Tuning a minibinder against the quinol monooxygenase YgiN

A lone tyrosine marks this site on the Geodermatophilus quinol monooxygenase YgiN. It sits in a loop just past a valine-rich strand, with helices nearby. The structures and binding effects described here all come from computation rather than experiment, so they may be mistaken.

Target sequence: MSLLVIHLCWTDAGPEELARLQRLLPPVRLLREGPCLHRRTWPSGSRVLGIEVWGDDDAARRHLDELPLDSVAAGLEAPTVVVLVFPEAYRSVLPIVVGTTGEDRDVLSPFAAASARR

Starting minibinder, 66 residues: MEKRLENGIIVRGRFAEFSKRNFYVLEFYQDGEVLFRLLAQASESEREKVEKAQIKKGRKLVKAYQ

Predicted complex (target, then binder):
């Protein structure tokens, strides 16, 4: 019974790659149910950053296994991945972990160090 | 690896495979129970750098849980 928060970073990603990526991996607004509960991707310099929340370990594993193929289909190399795993009983902290505004996304991403420089 | 942080938090680190990726896994404990895990994709040569960064992130998350 775990929640997985998956942070993603695709390098050398411009607007065209982002648009294709978002068609393949559509946004998901913080849902109460489902295997994928949340997904956002956004540009950050020459990169695309992403955050997802998954409520099902098997579904998250299948997604991570397929992610290199989805990335290639968008014209990108496979992303770098950081995962936070915490018990489902702590679901109430999700808004803090995923951020509630656009500005929070960059601050909360482990990949945002280059963005913070600017 | 095992380190003691403030407020009785213990961090244990190890490499593990998840979904065909090699992760450096940090488990954060309080009172003998796991609060959460951070999995950072990393090679062995990156361990110390990743460990330092992820412990910093874990401290922020512990505050959010408390």
């Amino acid at each position: 019974m775990s929640l997985l928060v998956i942070h993603l970073c695709w390098t050398d990603a411009g607007p065209e790659e982002l648009a294709r990526l978002q068609r393949l991996l559509p946004p998901v607004r913080l849902l109460r149910e489902g295997p994928c509960l949340h997904r956002r991707t956004w540009p950050s310099g020459s990169r695309v950053l992403g955050i997802e929340v998954w409520g099902d370990d098997d579904a998250a594993r299948r997604h991570l296994d397929e992610l290199p193929l989805d990335s290639v289909a968008a014209g990108l190399e496979a992303p770098t991945v950081v995962v936070l795993v915490f018990p489902e009983a702590y679901r109430s902290v999700l808004p803090i972990v995923v951020g509630t505004t656009g500005e929070d996304r960059d601050v909360l991403s482990p990949f945002a160090a280059a963005s913070a420089r600017r | 690896m095992e380190k003691r942080l403030e407020n009785g938090i213990i961090v244990r680190g190890r490499f593990a495979e998840f979904s065909k990726r090699n992760f450096y896994v940090l488990e954060f404990y309080q009172d003998g129970e796991v609060l959460f895990r951070l999995l950072a994709q990393a090679s062995e040569s990156e361990r110390e750098k990743v460990e330092k960064a992820q412990i910093k992130k874990g401290r922020k998350l512990v505050k959010a849980y408390q």

At the outset, the binder's fourth strand pairs with that target strand through backbone hydrogen bonds, from Arg37, Leu39 and Gln41 to target Val85, Val83 and Val81. Binder Phe18, Ser19 and Arg21 meet the target helix around Leu64, while Tyr65, on the binder's helix, reaches the tyrosine, target Tyr90. Each mutant is made from the best design so far, the template, and compared with it. Mutations are always in the binder, and the residues they contact are the target's.

1. L35M and K57Q come first. Strand residue Leu35 grazes target Phe86, Pro87 and Tyr90, and helix residue Lys57 brushes His7, Leu108 and Pro110. The mutant scores far above the starting design and becomes the template. Met35 remains peripheral, but Gln57 hydrogen-bonds to the backbone of target Leu108 and rests on Pro110. Binder Lys60 and Leu61 also reach Leu108, and Ala64 reaches Ile96. The amide may help seat the helix, though this pair alone cannot separate the two mutations.

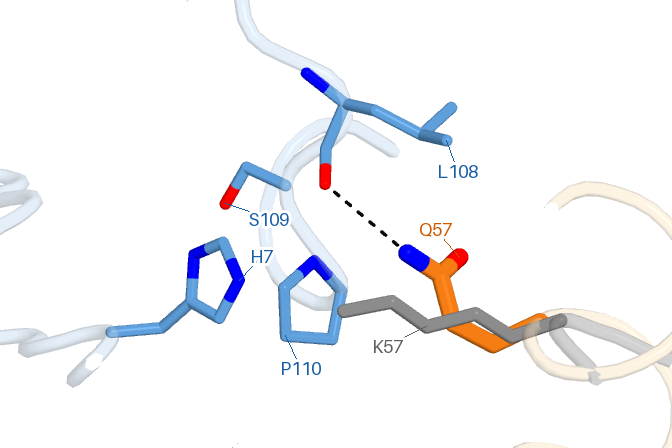
K57Q near target His7, Leu108 and Pro110, with the old side chain gray, the new one orange and target residues blue. Only one of the repeated predictions is pictured each time, with dashes for its possible hydrogen bonds; the text goes by what most predictions agree on, which may be fewer bonds.

2. S19A is paired with F36I. Ser19, in a loop, hydrogen-bonds to target Asp65 and the Arg61 backbone and touches Leu64; Phe36, on the pairing strand, covers Leu84 and Phe86. The combination is computed to be strongly unfavorable. Ala19 keeps only the Leu64 contact. Ile36 retains both partners, yet the binder helix loses its Lys60 and Ala64 contacts. Either the missing hydroxyl or the missing ring could be responsible.

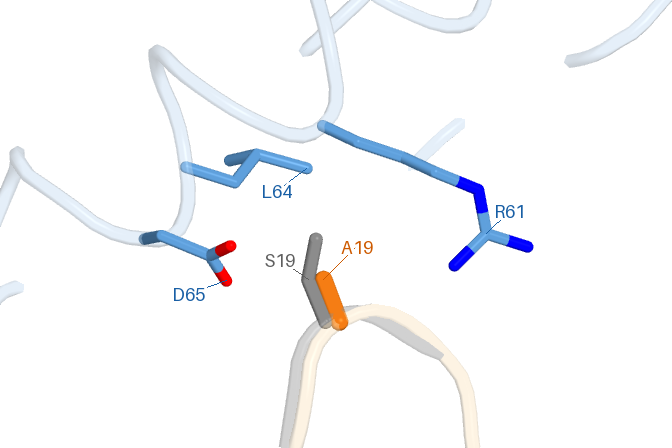
S19A beside target Arg61, Leu64 and Asp65.

3. S19G removes the side chain from the same serine, with its links to target Arg61, Leu64 and Asp65. The score is essentially unchanged, and the template stays. Gly19 hardly reaches the target, but the backbone of binder Lys20 now hydrogen-bonds to Asp65, and Phe18 touches target Leu4. A more flexible loop seems able to compensate for the lost serine.

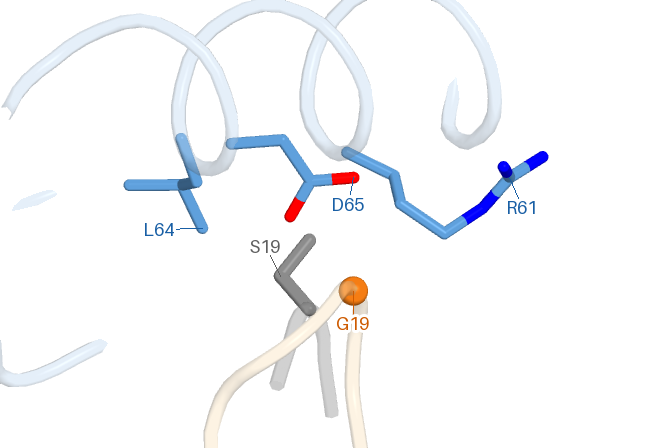
S19G with target Arg61, Leu64 and Asp65.

4. Next are D31N, M35L and Y65H. Loop residue Asp31 has no lasting partner, Met35 skims the target around Pro87, and Tyr65 lies against Tyr90 and Val93. This mutant scores below the template. Asn31 and Leu35 contribute little contact, while His65 holds Tyr90 but loses Val93. Binder Phe36 also leaves Leu84, and Lys60 and Leu61 leave Leu108. A smaller, more polar ring may suit this hydrophobic patch less well, although it is not tested alone.

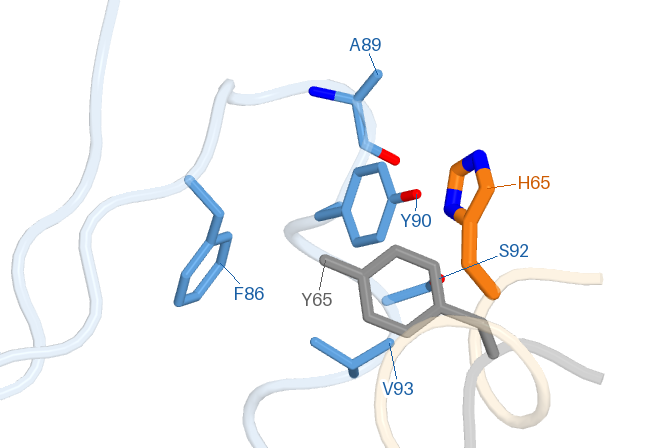
Y65H among target Phe86, Tyr90 and Val93.

5. S19V, F23T and L39F alter the loop serine at target Asp65, the strand phenylalanine on Val81 and Val83, and the leucine whose backbone pairs with Val83. The result falls far below the template. No reliable bound arrangement emerges, so there are no new contacts to read. Shrinking one side chain and enlarging another might spoil the fit over the target's valines.

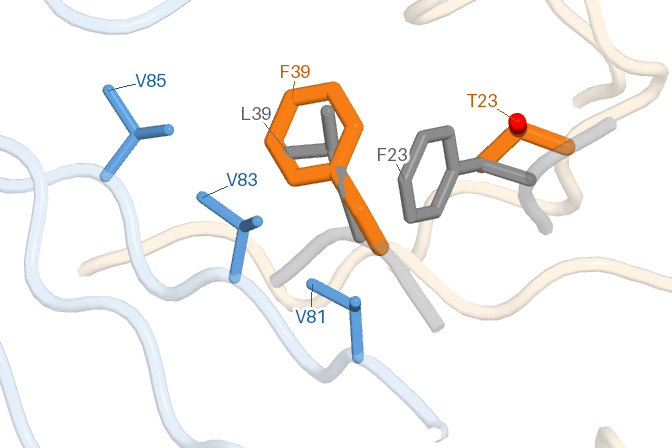
L39F and F23T by target Val81, Val83 and Val85.

6. L39I and K60M change that same strand leucine, opposite target Val83, and the helix lysine resting on Leu108. Together they are computed to be very unfavorable. The binder's placement is again uncertain. Position 39 is shared with the previous mutant, hinting that leucine's shape matters there, but other mutations accompany it both times.

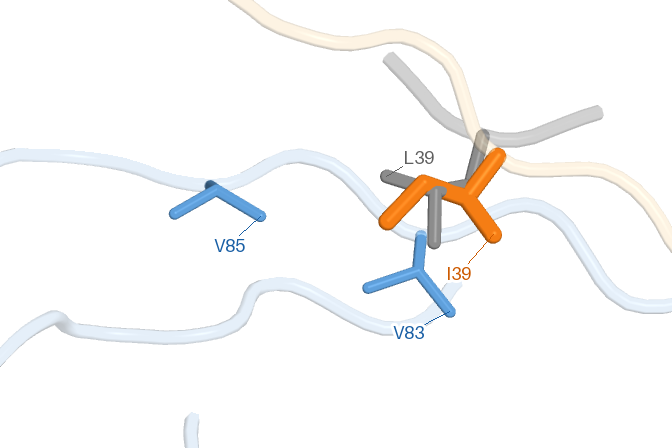
L39I opposite target Val83 and Val85.

7. F36M, on its own, replaces the ring covering target Leu84 and Phe86. It scores well below the template, a large drop. Met36 touches Phe86 only, and binder Lys60, Leu61 and Ala64 lose their hold on Leu108 and Ile96. The broad, rigid ring probably both fills this spot and supports the neighboring helix, which hydrophobicity alone does not achieve.

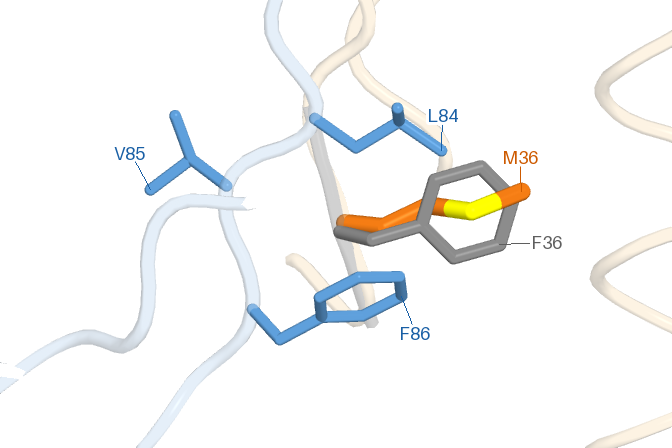
F36M next to target Leu84, Val85 and Phe86.

8. Q57K restores the original lysine in place of the glutamine that bonds to the target Leu108 backbone and touches Pro110. The reversal is computed to be strongly unfavorable. Lys57 merely skims Ser109, Pro110 and Ala113, and the contacts of binder Lys60 and Ala64 disappear. Since Met35 is still present, this points to Gln57 as the main source of the first gain. A neutral amide apparently fits this loop better than a long, charged chain.

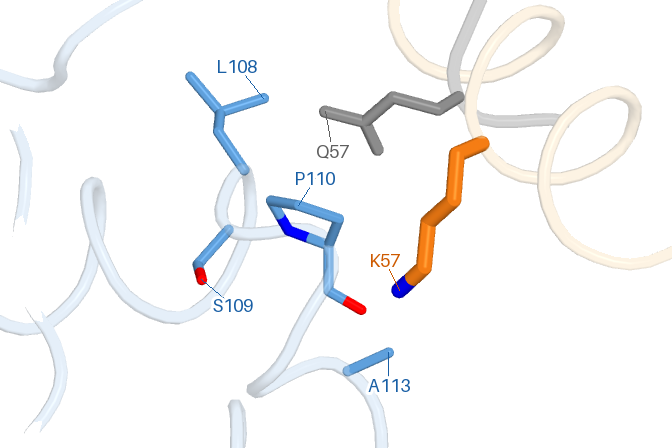
Q57K near target Leu108, Ser109, Pro110 and Ala113.

9. V34F, L38V and K60W are made together. On the strand, Val34 just reaches target Pro87 and Tyr90, and Leu38 sits on Leu84; on the helix, Lys60 touches Leu108. The mutant scores above the template and replaces it. Phe34 now lies on Pro87, Val38 keeps Leu84, and Trp60 only grazes Leu108. Binder Leu61 gains Phe86, while Phe23 loses Val83 and Phe36 loses Leu84. Rings often pack well on proline, but the credit cannot be divided.

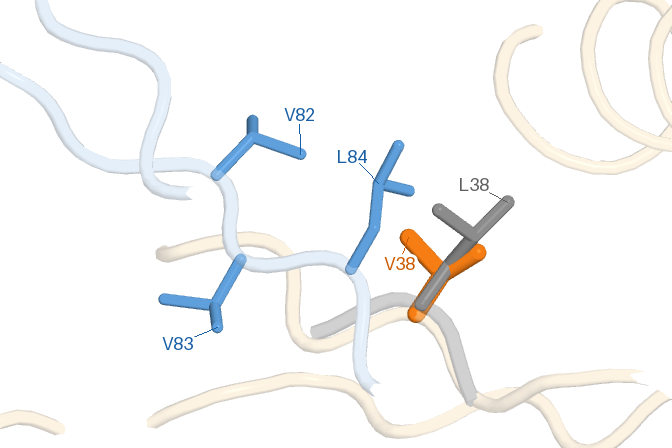
L38V alongside target Val82, Val83 and Leu84.

10. Y65F takes the hydroxyl off the binder ring that contacts target Tyr90 and Val93. This is computed to be favorable, and the mutant is the new template. Phe65 keeps both partners and adds Phe86. Binder Phe36 regains Leu84 and Arg37 leans on Val85, though Val38 loses Leu84 and Leu61 loses Phe86. A wholly nonpolar ring likely settles more easily here, consistent with the histidine mutant.

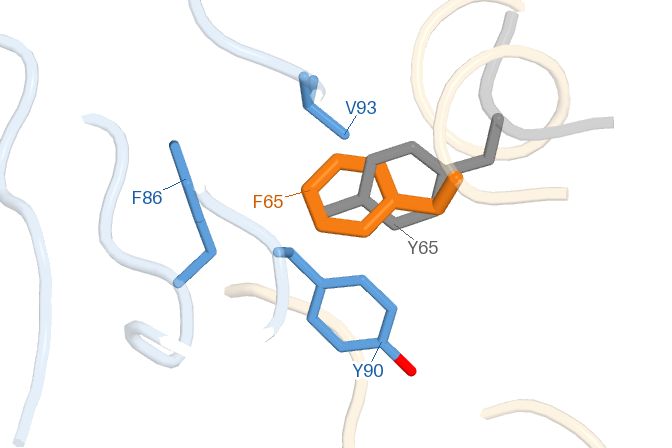
Y65F among target Phe86, Tyr90 and Val93.

11. A64L enlarges the helix alanine that touches target Ile96. The mutant scores level with the template and is not carried forward. Leu64 reaches Val93 as well as Ile96, so there appears to be room, but the extra contact brings no predicted benefit.

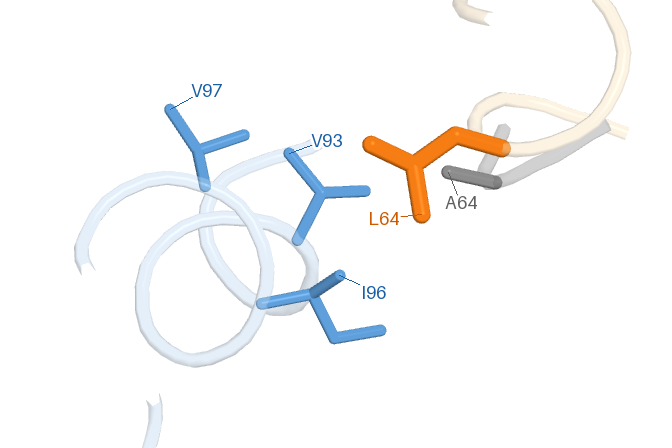
A64L facing target Val93, Ile96 and Val97.

12. R21E, F23L and K49N come as a set. Strand residue Arg21 hydrogen-bonds to the target Leu64 backbone and lies along Leu64 and Val81. Phe23 also touches Val81, and helix residue Lys49 has no regular partner. The set scores far below the template. None of the new residues makes a persistent contact, and binder Phe18 comes away from Arg61 and Leu64. Shorter side chains probably cannot span the gap, and target Asp65 may repel the glutamate.

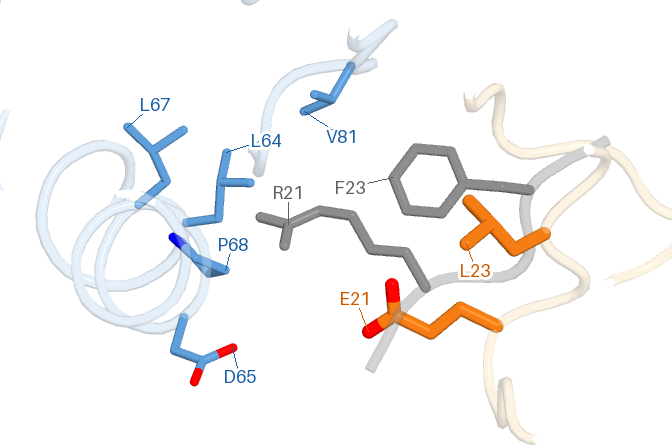
R21E and F23L near target Leu64, Asp65 and Val81.

13. A40I and Q54E change two lightly engaged residues: strand Ala40, near target Val81 and Val82, and helix Gln54, near Val82 and Pro110. The computed effect is very unfavorable. Ile40 does press on Val82 and Glu54 still skims Pro110, but the binder shifts, and Ser19 loses its bond to the Asp65 backbone. Added bulk between the paired strands, or a charge near nonpolar residues, could be displacing it.

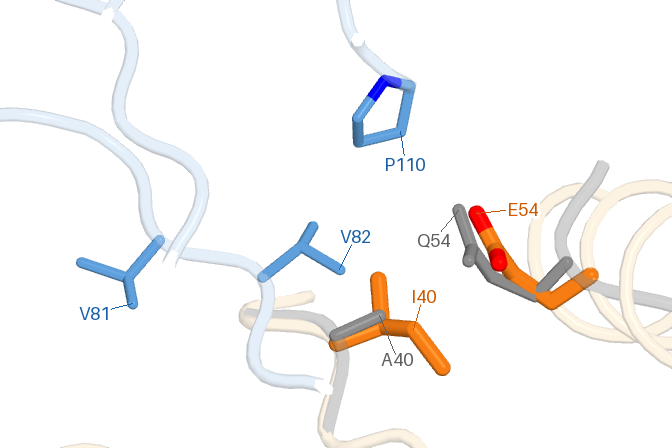
A40I and Q54E by target Val81, Val82 and Pro110.

14. F18Y, S19R and R21D rework the side facing the target helix. Phe18 rests on target Arg61 and Leu64, Ser19 now bonds to both the side chain and backbone of Asp65, and Arg21 spans Leu64 and Val81. The mutant lands far below the template. Tyr18 keeps its partners and Arg19 takes over the bond to the Leu64 backbone, but Asp21 makes no stable contact. An arginine at 19 seemingly cannot stand in for one at 21, perhaps because it misses Val81.

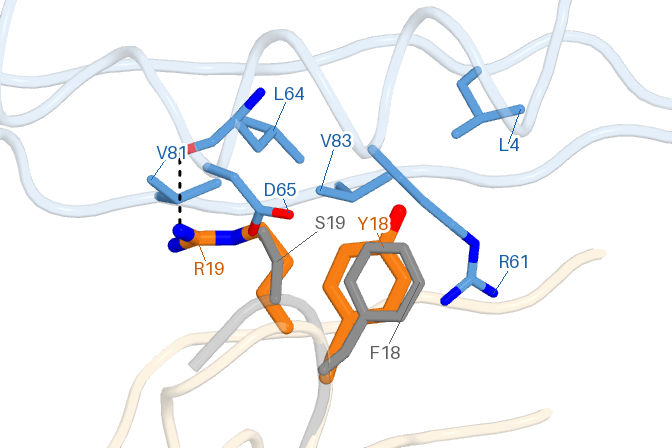
S19R and F18Y around target Arg61, Leu64 and Asp65.

15. R21S changes only the arginine bridging target Leu64 and Val81. It scores below the template. Ser21 finds no steady partner, and binder Ser19 loses its bond to the Asp65 backbone. Serine is neutral, so repulsion cannot be the whole story at this position; arginine's reach and hydrogen bonding likely matter in themselves.

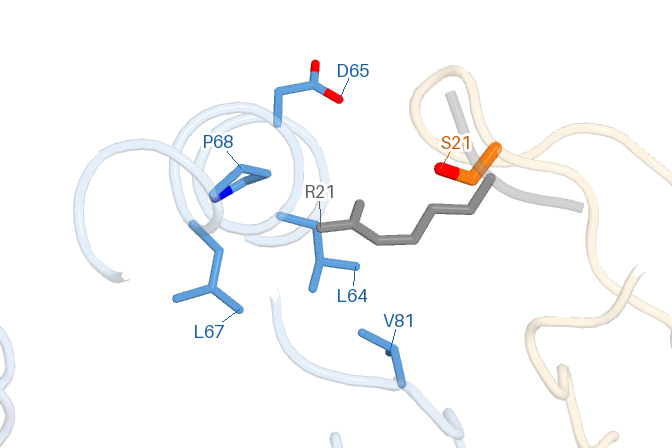
R21S near target Leu64, Asp65 and Val81.

16. F36K, Q41N and A64V replace the ring on target Leu84 and Phe86, the strand glutamine that touches Thr80 and hydrogen-bonds to the Val81 backbone, and the alanine on Ile96. The trio is computed to be strongly unfavorable. The prediction settles on no trustworthy complex. Putting a charge where even methionine falls short is a plausible cause, and asparagine may also be too short.

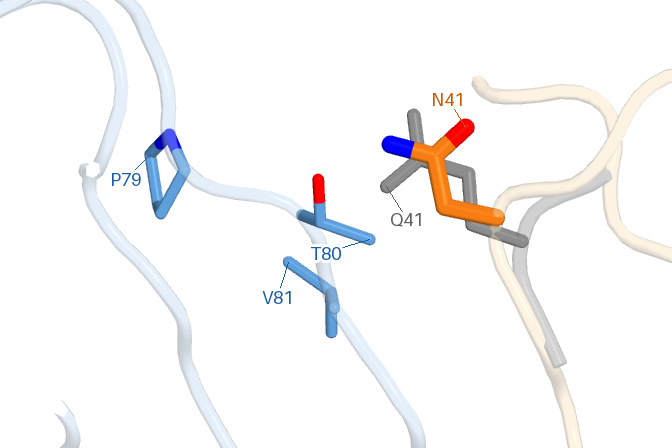
Q41N beside target Pro79, Thr80 and Val81.

17. Q41F and Q54R swap out the glutamine on target Thr80 and Val81 and the one grazing Val82 and Pro110. This mutant scores far below the template. Its binding mode is unresolved, leaving the reason open, though a phenylalanine side chain cannot supply glutamine's hydrogen bond to the Val81 backbone.

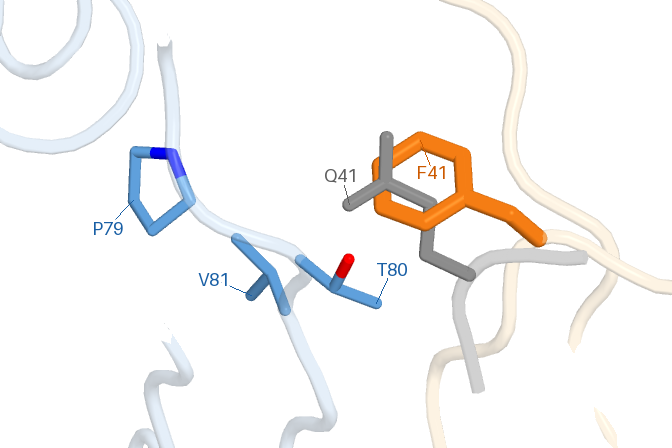
Q41F by target Pro79, Thr80 and Val81, with the mutant laid onto the template's pose.

18. S19M and Q57N replace the serine at target Leu64 and Asp65 and the glutamine on Pro110. The pair is computed to be highly unfavorable. The binder moves, with Met19 lying on target Ala60 and Arg61, while Asn57 keeps Pro110. Binder Phe18 loses Leu64 and Phe36 loses Leu84. Given that glycine is tolerated at 19, methionine's bulk may be the trouble, but the shortened amide could contribute too.

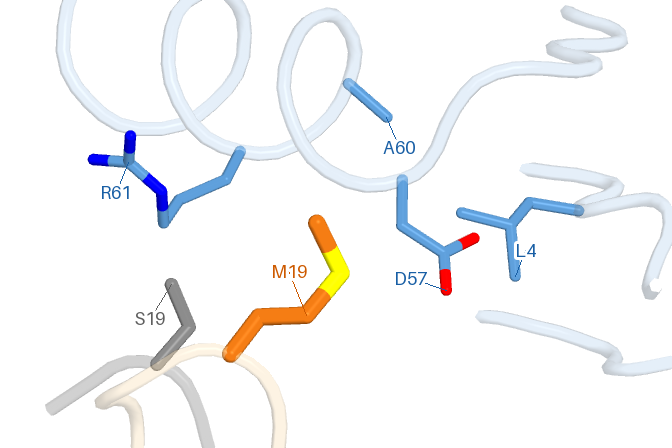
S19M near target Asp57, Ala60 and Arg61, with the template laid onto the new pose.

The best design is mutant 10, carrying V34F, L35M, L38V, K57Q, K60W and Y65F. It scores far above the starting design, and its interface is predicted with confidence.

Final sequence: MEKRLENGIIVRGRFAEFSKRNFYVLEFYQDGEFMFRVLAQASESEREKVEKAQIKQGRWLVKAFQ

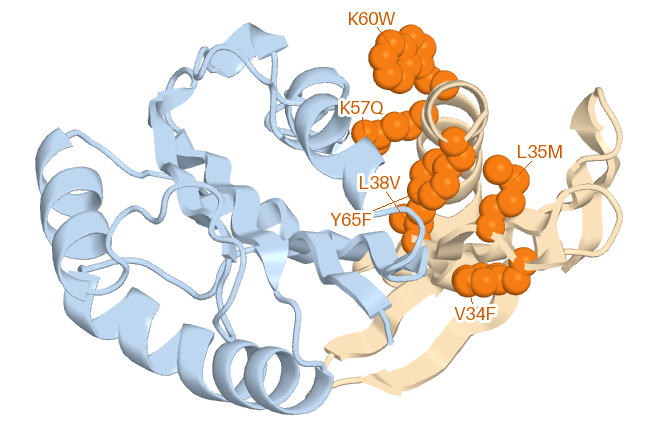
The final complex, with the target pale blue, the binder pale orange and the side chains that differ from the start as orange spheres.

The predictions favor a binder that pairs its backbone with target Val81, Val83 and Val85 and covers the adjoining hydrophobic surface with nonpolar rings. Single mutations give the clearest support to Phe36 over target Leu84 and Phe86, Phe65 against Phe86, Tyr90 and Val93, neutral Gln57 at Pro110, and the long Arg21 reaching Leu64 and Val81.

Leu39, Gln41, Phe23 and a small Ala40 also look worth keeping, though they are only changed in combination. The same caveat applies to Phe34 on target Pro87 and to Trp60, which in the final model lies on Ile96 and Leu108. Position 19 does equally well with serine or glycine, and position 64 with alanine or leucine. The models argue against losing the ring at 36, a polar ring at 65, lysine at 57, short or acidic residues at 21 and, more tentatively, bulk at 19 or 40.